A leucine lies on a helix in the middle of this binding site, an oily patch with a glutamate and an arginine nearby. It belongs to a TolC family protein from Thermoclostridium stercorarium, the target of a 65-residue minibinder.

Target sequence: MKKKVYEFEKAKKDLYDAETDLEVSIRNAYNELLTASDALDLALRREELENSRFKTLEIKYNAGVISRRDMIDTEISLLARRQATLEAICDFNIKNDVLRNLIEFE

Starting binder: MEEARKLVEEFIKKVKENPDENYTEEFNKIGFLLLYLRAKAGPGSPEYEEAKELLEELIEAREKQ

The two are predicted to dock like this:
């Protein structure tokens, strides 16, 4: 009887400790997701601005107002912004998957 | 990825042989394809590293034009 009571109390403590660890993990995952969400928003805003500049400069290039070097620099800059956006999307998705796995437990 | 490599190799050849032509549209199409393939492959895969190398080659060729 005494051994069974001890085993029961140990199981309760182990369960409580596991629930506390899960809450910390969920809080950390949520904070990382918020950070990734903010980074994605910023990347999207920067890409949108760069795309608008690209379109303006493309019109000027076709009209002979800016040099080929200027146009190429803009093309490379836009591609770099698109790369940053895709990286931010991937990071957001990873952080979202981590959080979903903790909430839905698997 | 084999198709993407061929596109980059052909782009480099075109720019070398006809350096005064406008490659804006082709550069953007190939660039987007490589970004997509890199993102799909994910870090740590050989395909990710190959797409990264091809992007660097594409950009270098465009910049030398």
């Amino acid at each position: 009887m005494k051994k069974k009571v001890y085993e029961f109390e140990k199981a309760k403590k182990d369960l409580y400790d596991a629930e506390t660890d899960l809450e910390v993990s969920i809080r950390n995952a949520y904070n990382e997701l918020l950070t990734a969400s903010d980074a994605l928003d910023l990347a999207l805003r920067r890409e949108e601005l760069e795309n608008s500049r690209f379109k303006t400069l493309e019109i000027k290039y076709n009209a002979g107002v800016i040099s080929r070097r200027d146009m190429i620099d803009t093309e490379i800059s836009l591609l770099a912004r698109r790369q940053a956006t895709l990286e931010a999307i991937c990071d957001f998705n990873i952080k979202n998957d981590v959080l979903r796995n903790l909430i839905e437990f698997e | 990825m084999e198709e993407a490599r061929k596109l980059v190799e052909e782009f480099i050849k075109k720019v070398k042989e006809n350096p005064d032509e406008n490659y804006t549209e082709e550069f953007n199409k190939i660039g987007f394809l490589l970004l997509y393939l890199r993102a799909k492959a994910g870090p740590g895969s050989p395909e990710y590293e190959e797409a990264k190398e091809l992007l660097e080659e594409l950009i270098e060729a465009r910049e030398k034009q």

Every structure and outcome here comes from computation, and none from experiment. The leucine is target L79, and the starting binder covers it with F27 and L35 from helix 2 and I59 from helix 3. Each candidate is built on and compared with the working design, the best so far, which at first is the starting binder.

## Candidate 1: L35M/L55Y

Q: How is L35M/L55Y expected to bind relative to the working design?

A: Binding is likely much impaired, and the pair is dropped. Binder L35 in helix 2 rests against target L79, R82 and Q83, while L55 in helix 3 grazes L79. With methionine and tyrosine, no reliable complex emerges. Crowding near L79 is plausible, but neither mutation can be blamed alone.

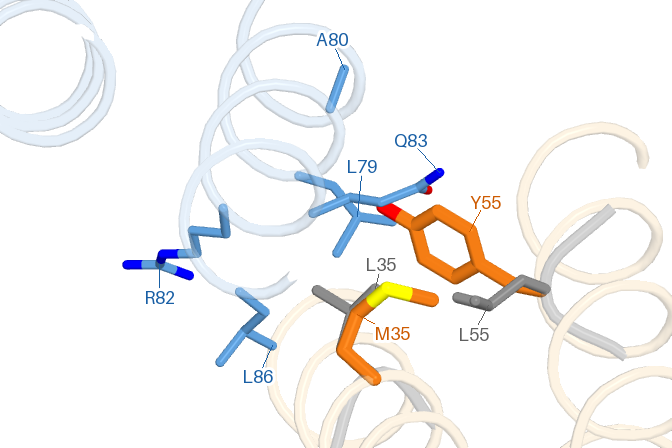
L35M/L55Y is laid onto the earlier pose, with old side chains gray, new ones orange, and target L79, A80, R82, Q83 and L86 blue. Dashes in these pictures mark polar contacts in a single prediction; only those that persist from model to model count as bonds in the text.

## Candidate 2: F27M

Q: Is F27M predicted to keep, gain or lose binding?

A: It likely loses a great deal and is set aside. The ring of binder F27, in helix 2, lies across target E75, I76 and L79. Methionine is hydrophobic too, but flexible and without a flat face, which may be why this variant finds no dependable placement.

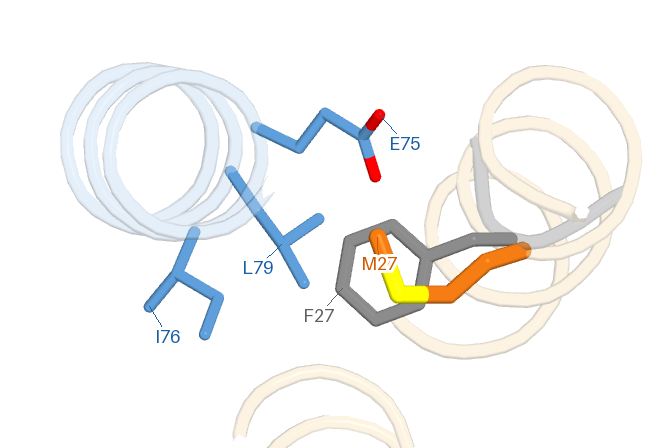
F27M is laid onto the earlier pose beside target E75, I76 and L79.

## Candidate 3: R38M

Q: Should R38M be considered a downgrade?

A: No, it is a large predicted upgrade and becomes the working design. Binder R38 in helix 2 forms a salt bridge with target E87, whereas methionine settles against target L86. Binder K52 takes over the bridge, P43 meets target C90, and L55 closes on target L79, although binder Q65 stops packing against target R68. The gain probably comes from covering more nonpolar surface while E87 still has a partner.

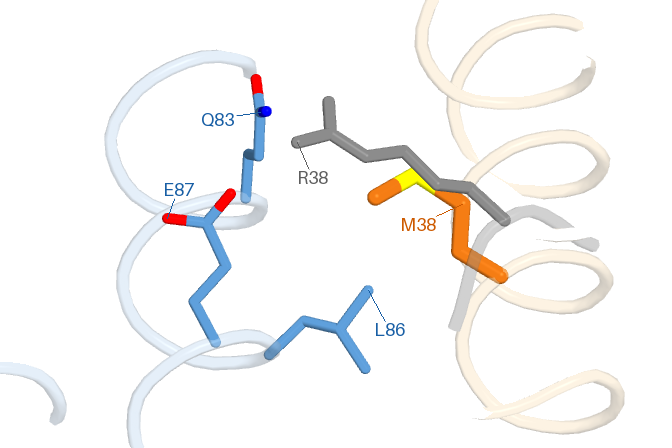
R38M is shown with target Q83, L86 and E87.

## Candidate 4: P19L

Q: Does P19L improve predicted binding?

A: No, it is a severe regression and is discarded. Binder P19, in a loop, hydrogen-bonds through its backbone to target R68. Leucine makes no lasting contact, and the binder shifts, losing the salt bridge from its D20 to R68 and the contact of its Q65 with target I72. The loop seems to move out of position, though the contacts do not say why.

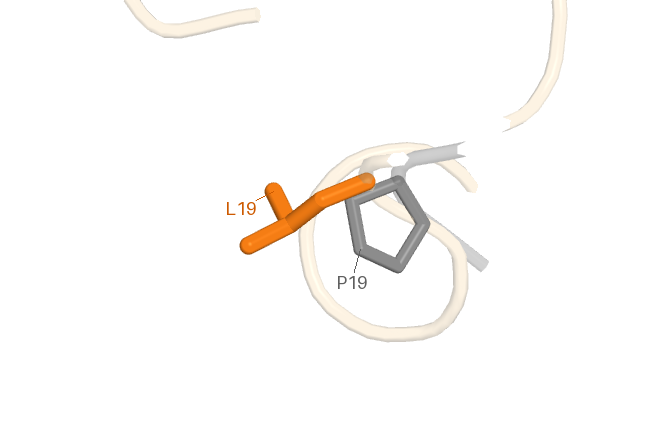
P19L is shown with the old binder laid onto the new pose and no target residue close enough to draw.

## Candidate 5: F32D/I59T

Q: What would you expect from F32D/I59T?

A: Expect stronger binding, probably, and both mutations join the working design. Binder F32 in helix 2 has no stable target contact, while aspartate there pairs with target R82. In helix 3, I59 lies against target L79, and the smaller threonine meets target I76 instead. Either the charge pair or the repacking could help, and this candidate cannot separate them.

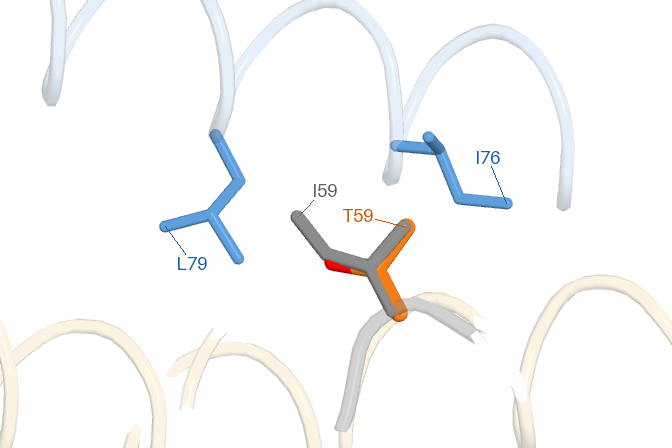
I59T is shown with target I76 and L79.

## Candidate 6: E63Q

Q: What is the expected binding outcome of E63Q?

A: It is likely comparable, so E63 stays. At this position near the end of binder helix 3, glutamate and glutamine both lean on target I76 and make a backbone hydrogen bond to target R69. Neither interaction needs a negative charge.

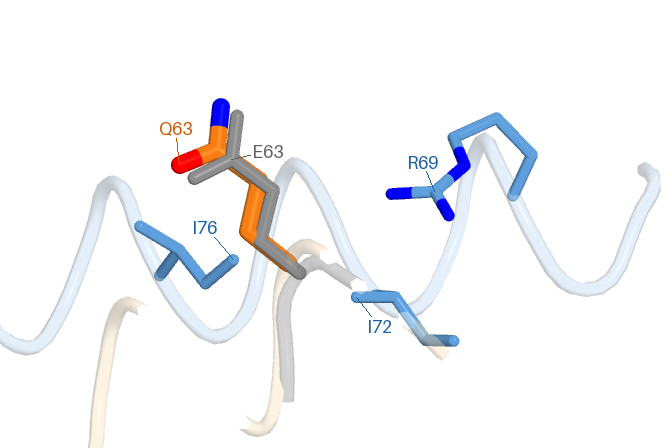
E63Q is shown with target R69, I72 and I76.

## Candidate 7: L35P

Q: Is L35P expected to keep, gain or lose binding?

A: It likely loses heavily and is not kept. Binder L35 spans target L79, R82 and Q83, but proline rests only on target L86. The bridge from binder K52 to target E87 also goes, as does the contact of binder Q65 with target I72. Proline lacks the backbone NH that a helix relies on, so it may distort helix 2 as well as removing leucine's reach.

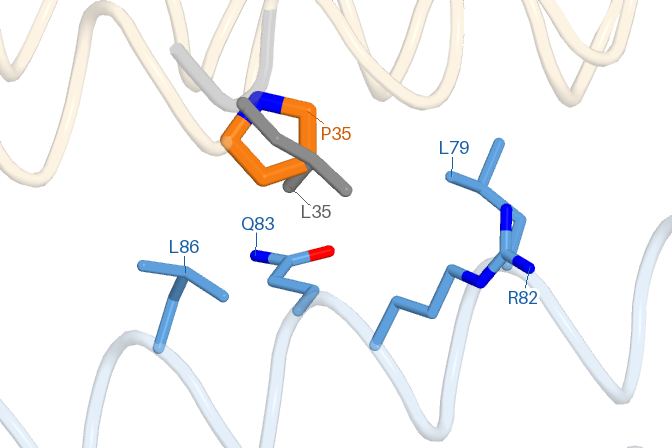
L35P is shown with target L79, R82, Q83 and L86.

## Candidate 8: L35D/E63A

Q: Would L35D/E63A count as a downgrade?

A: Yes, a steep predicted one, and the working design stands. Aspartate puts a charge where binder L35 covers target L79, R82 and Q83, and alanine shortens the binder side chain lying on target I76. No trustworthy complex results. The other losses involving position 35 make L35D the likelier cause, but it is not tested alone.

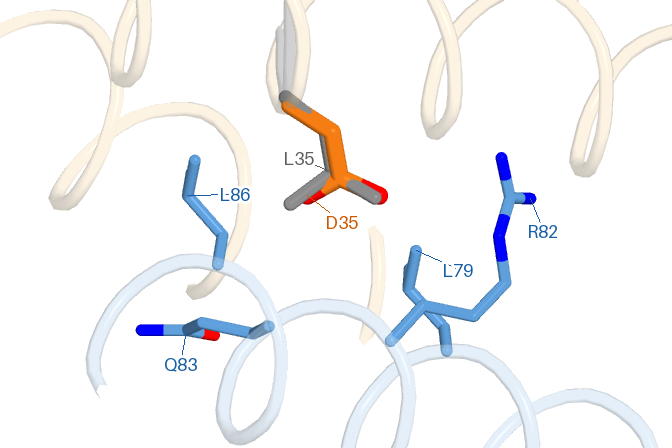
L35D is laid onto the earlier pose beside target L79, R82, Q83 and L86.

## Candidate 9: F27N/E63K

Q: Does F27N/E63K represent an improvement?

A: No, predicted binding is neither better nor worse, and the pair is left behind. Binder N27 only brushes target E75 and L79, where phenylalanine covers both and I76. Binder K63 keeps glutamate's contacts with target R69 and I76. Binder L35 also loses target L79, and T59 loses target I76.

The contacts do not explain this tolerance after the loss with F27M. The mutations adopted since then may make the ring less necessary, or E63K may compensate.

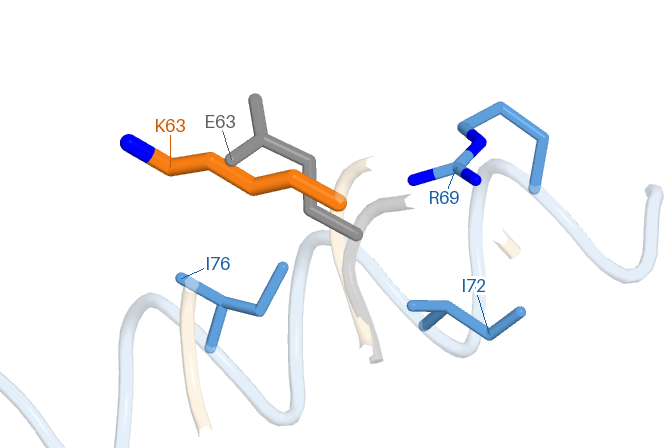
E63K is shown with target R69, I72 and I76.

## Candidate 10: G31A

Q: What would you expect if G31A were applied to the binder?

A: Expect roughly unchanged binding, so G31 remains. Glycine in helix 2 scarcely reaches target L79, and alanine's methyl group makes proper contact. Binder F27 loses target I76, however, so one contact may simply offset the other.

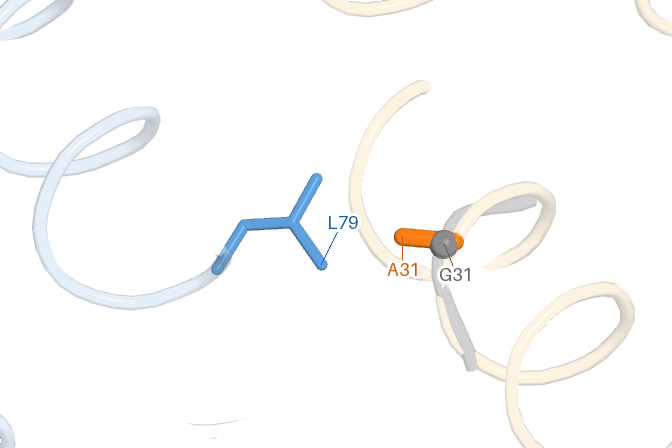
G31A is shown with target L79.

## Candidate 11: R62Y

Q: How is R62Y expected to compare with the working design?

A: Binding is likely far weaker, and R62 is retained. This arginine in binder helix 3 lies along target I72 and I76 and forms a salt bridge with target E75. With tyrosine the binder docks differently, the ring resting on target R53 and hydrogen-bonding to it and to target E50. Arginine's long chain and positive tip appear to help hold the original arrangement.

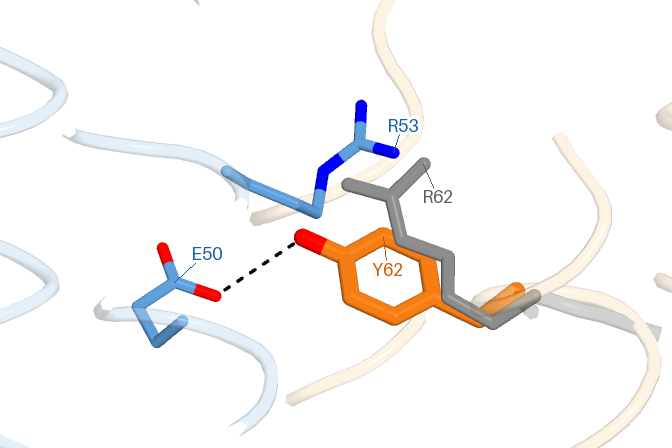
R62Y is shown with target E50 and R53, the old binder laid onto the new pose.

## Candidate 12: K52D

Q: Is K52D likely to keep, gain or lose binding?

A: It is predicted to lose much of it and goes no further. Binder K52 in helix 3 pairs with target E87, whereas aspartate hydrogen-bonds to target Q83. The mutation both removes a bridge and brings negative charge toward an acidic part of the target, and either could be costly.

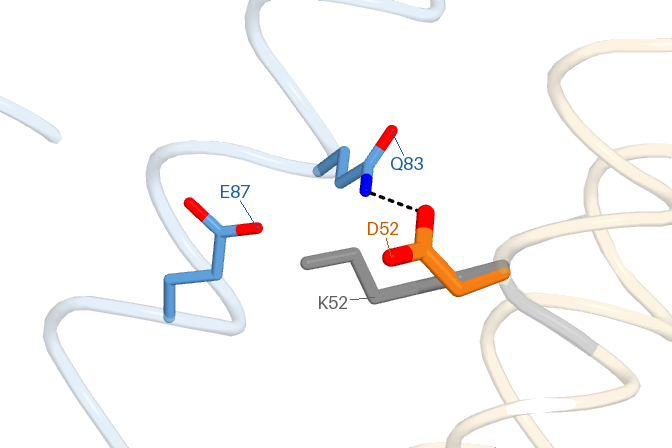
K52D is shown with target Q83 and E87.

## Candidate 13: L55Q

Q: Should L55Q be regarded as a downgrade?

A: Yes, the prediction is a downgrade, and L55 stays. Leucine in binder helix 3 sits against target L79 and Q83. Glutamine keeps both contacts and adds a hydrogen bond to Q83, which binder M38 now touches too. More contacts need not help: shielding a polar amide from water beside L79 may cost more than the bond returns.

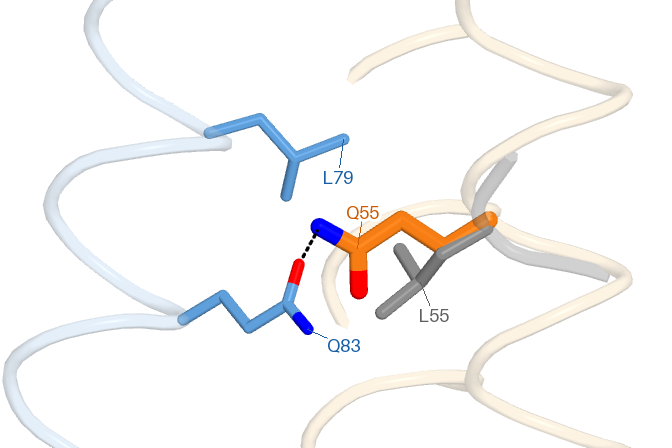
L55Q is shown with target L79 and Q83.

## Candidate 14: P19W

Q: Does P19W improve binding to the target?

A: No, the prediction is about level, and P19 remains. Tryptophan preserves the binder loop's backbone hydrogen bond to target R68, though binder Q65 loses target I72. Taken with P19L, this suggests that the loop's placement matters more than proline itself. Why tryptophan preserves it and leucine does not is unclear.

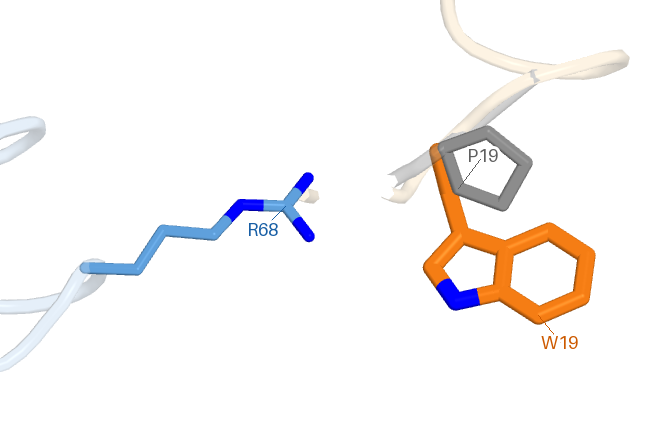
P19W is shown with target R68.

## Candidate 15: D32K/Y48F

Q: What would you expect of D32K/Y48F?

A: Expect much the same binding, so neither mutation is adopted. Lysine replaces the salt bridge from binder D32 to target R82 with two nearby positive charges. At binder position 48 in helix 3, tyrosine skims target E87 and phenylalanine skims target C90. Unless Y48F hides a cost, the bridge contributes little, which cautions against crediting it for the gain from F32D/I59T.

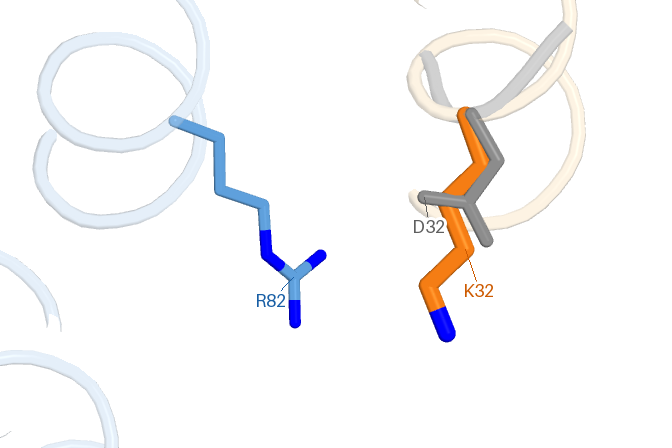
D32K is shown with target R82.

## Candidate 16: K64R

Q: What is the predicted effect of K64R?

A: Binding is likely comparable, and K64 is kept. At the end of binder helix 3, lysine and arginine both hardly reach target R69. Swapping one positive side chain for another at this fringe gives the target little to notice.

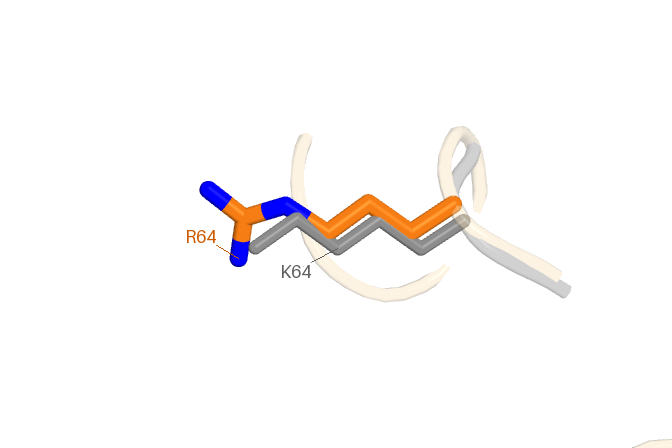
K64R is shown with no target residue close enough to draw.

## Candidate 17: K52L

Q: Is K52L expected to keep, gain or lose binding?

A: It likely keeps it, and the working design is unchanged. Binder L52 gives up lysine's bridge to target E87 and only grazes target Q83. Since the bridge appears dispensable, the loss with K52D more probably reflects aspartate itself, perhaps its charge near E87.

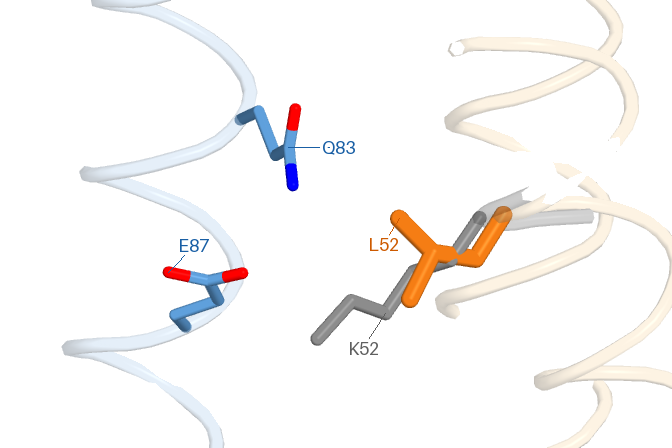
K52L is shown with target Q83 and E87.

## Candidate 18: L55M

Q: Is L55M a downgrade?

A: No, it is predicted to be a lateral move and is not carried forward. Binder M55 holds leucine's contact with target L79 but loses the one with target Q83. Alongside L55Q, this suggests that being nonpolar beside L79 matters more than reaching Q83.

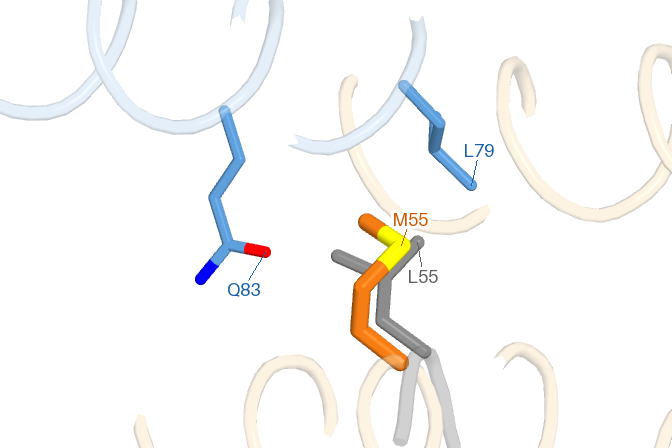
L55M is shown with target L79 and Q83.

## Candidate 19: N28I

Q: Does N28I represent an improvement?

A: Yes, a predicted improvement, and it enters the working design. Binder N28 in helix 2 hardly meets target F54, while isoleucine nestles against target F54, E75 and L79. Binder T24 gains contact with F54 too. Binder L35 and L55 lose L79, and binder K52 loses its bridge to target E87, but covering the hydrophobic surface between F54 and L79 apparently outweighs those losses.

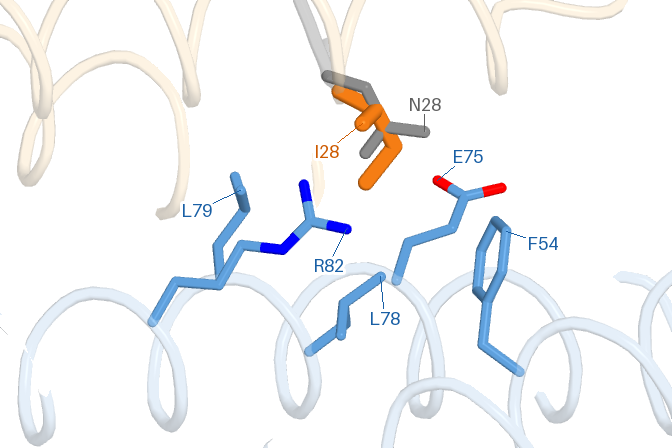
N28I is shown with target F54, E75, L78, L79 and R82.

## What the target wants

The best design overall carries N28I/F32D/R38M/I59T. It has a confidently modelled interface and is predicted to bind far better than the starting binder.

Final binder: MEEARKLVEEFIKKVKENPDENYTEEFIKIGDLLLYLMAKAGPGSPEYEEAKELLEELTEAREKQ

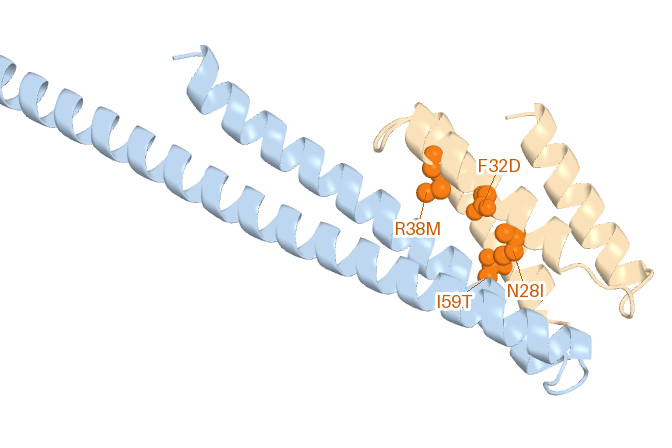
The whole final complex is shown with the target pale blue, the binder pale orange, and side chains that differ from the start as orange spheres.

The predictions favor nonpolar cover along the target's hydrophobic surface: isoleucine at binder position 28 for target F54 and L79, methionine at 38 for target L86, and leucine or methionine at 55. They favor keeping leucine at binder 35, since every candidate that changes it fares much worse. Binder F27 covers target I76 and L79, although the evidence that it needs a ring is mixed.

Among polar contacts, the predictions favor arginine at binder 62, paired with target E75, and a loop that presents the backbone of binder 19 and the D20 side chain to target R68. Binder T24 hydrogen-bonds to target E75 and T59 rests on target I76, but neither is varied alone. The bridges from binder 32 and 52 look optional, and binder 63 and 64 tolerate conservative swaps.

The predictions weigh against proline in the middle of binder helix 2, aspartate at 52 near target E87, a polar amide at 55, leucine at 19 and tyrosine at 62.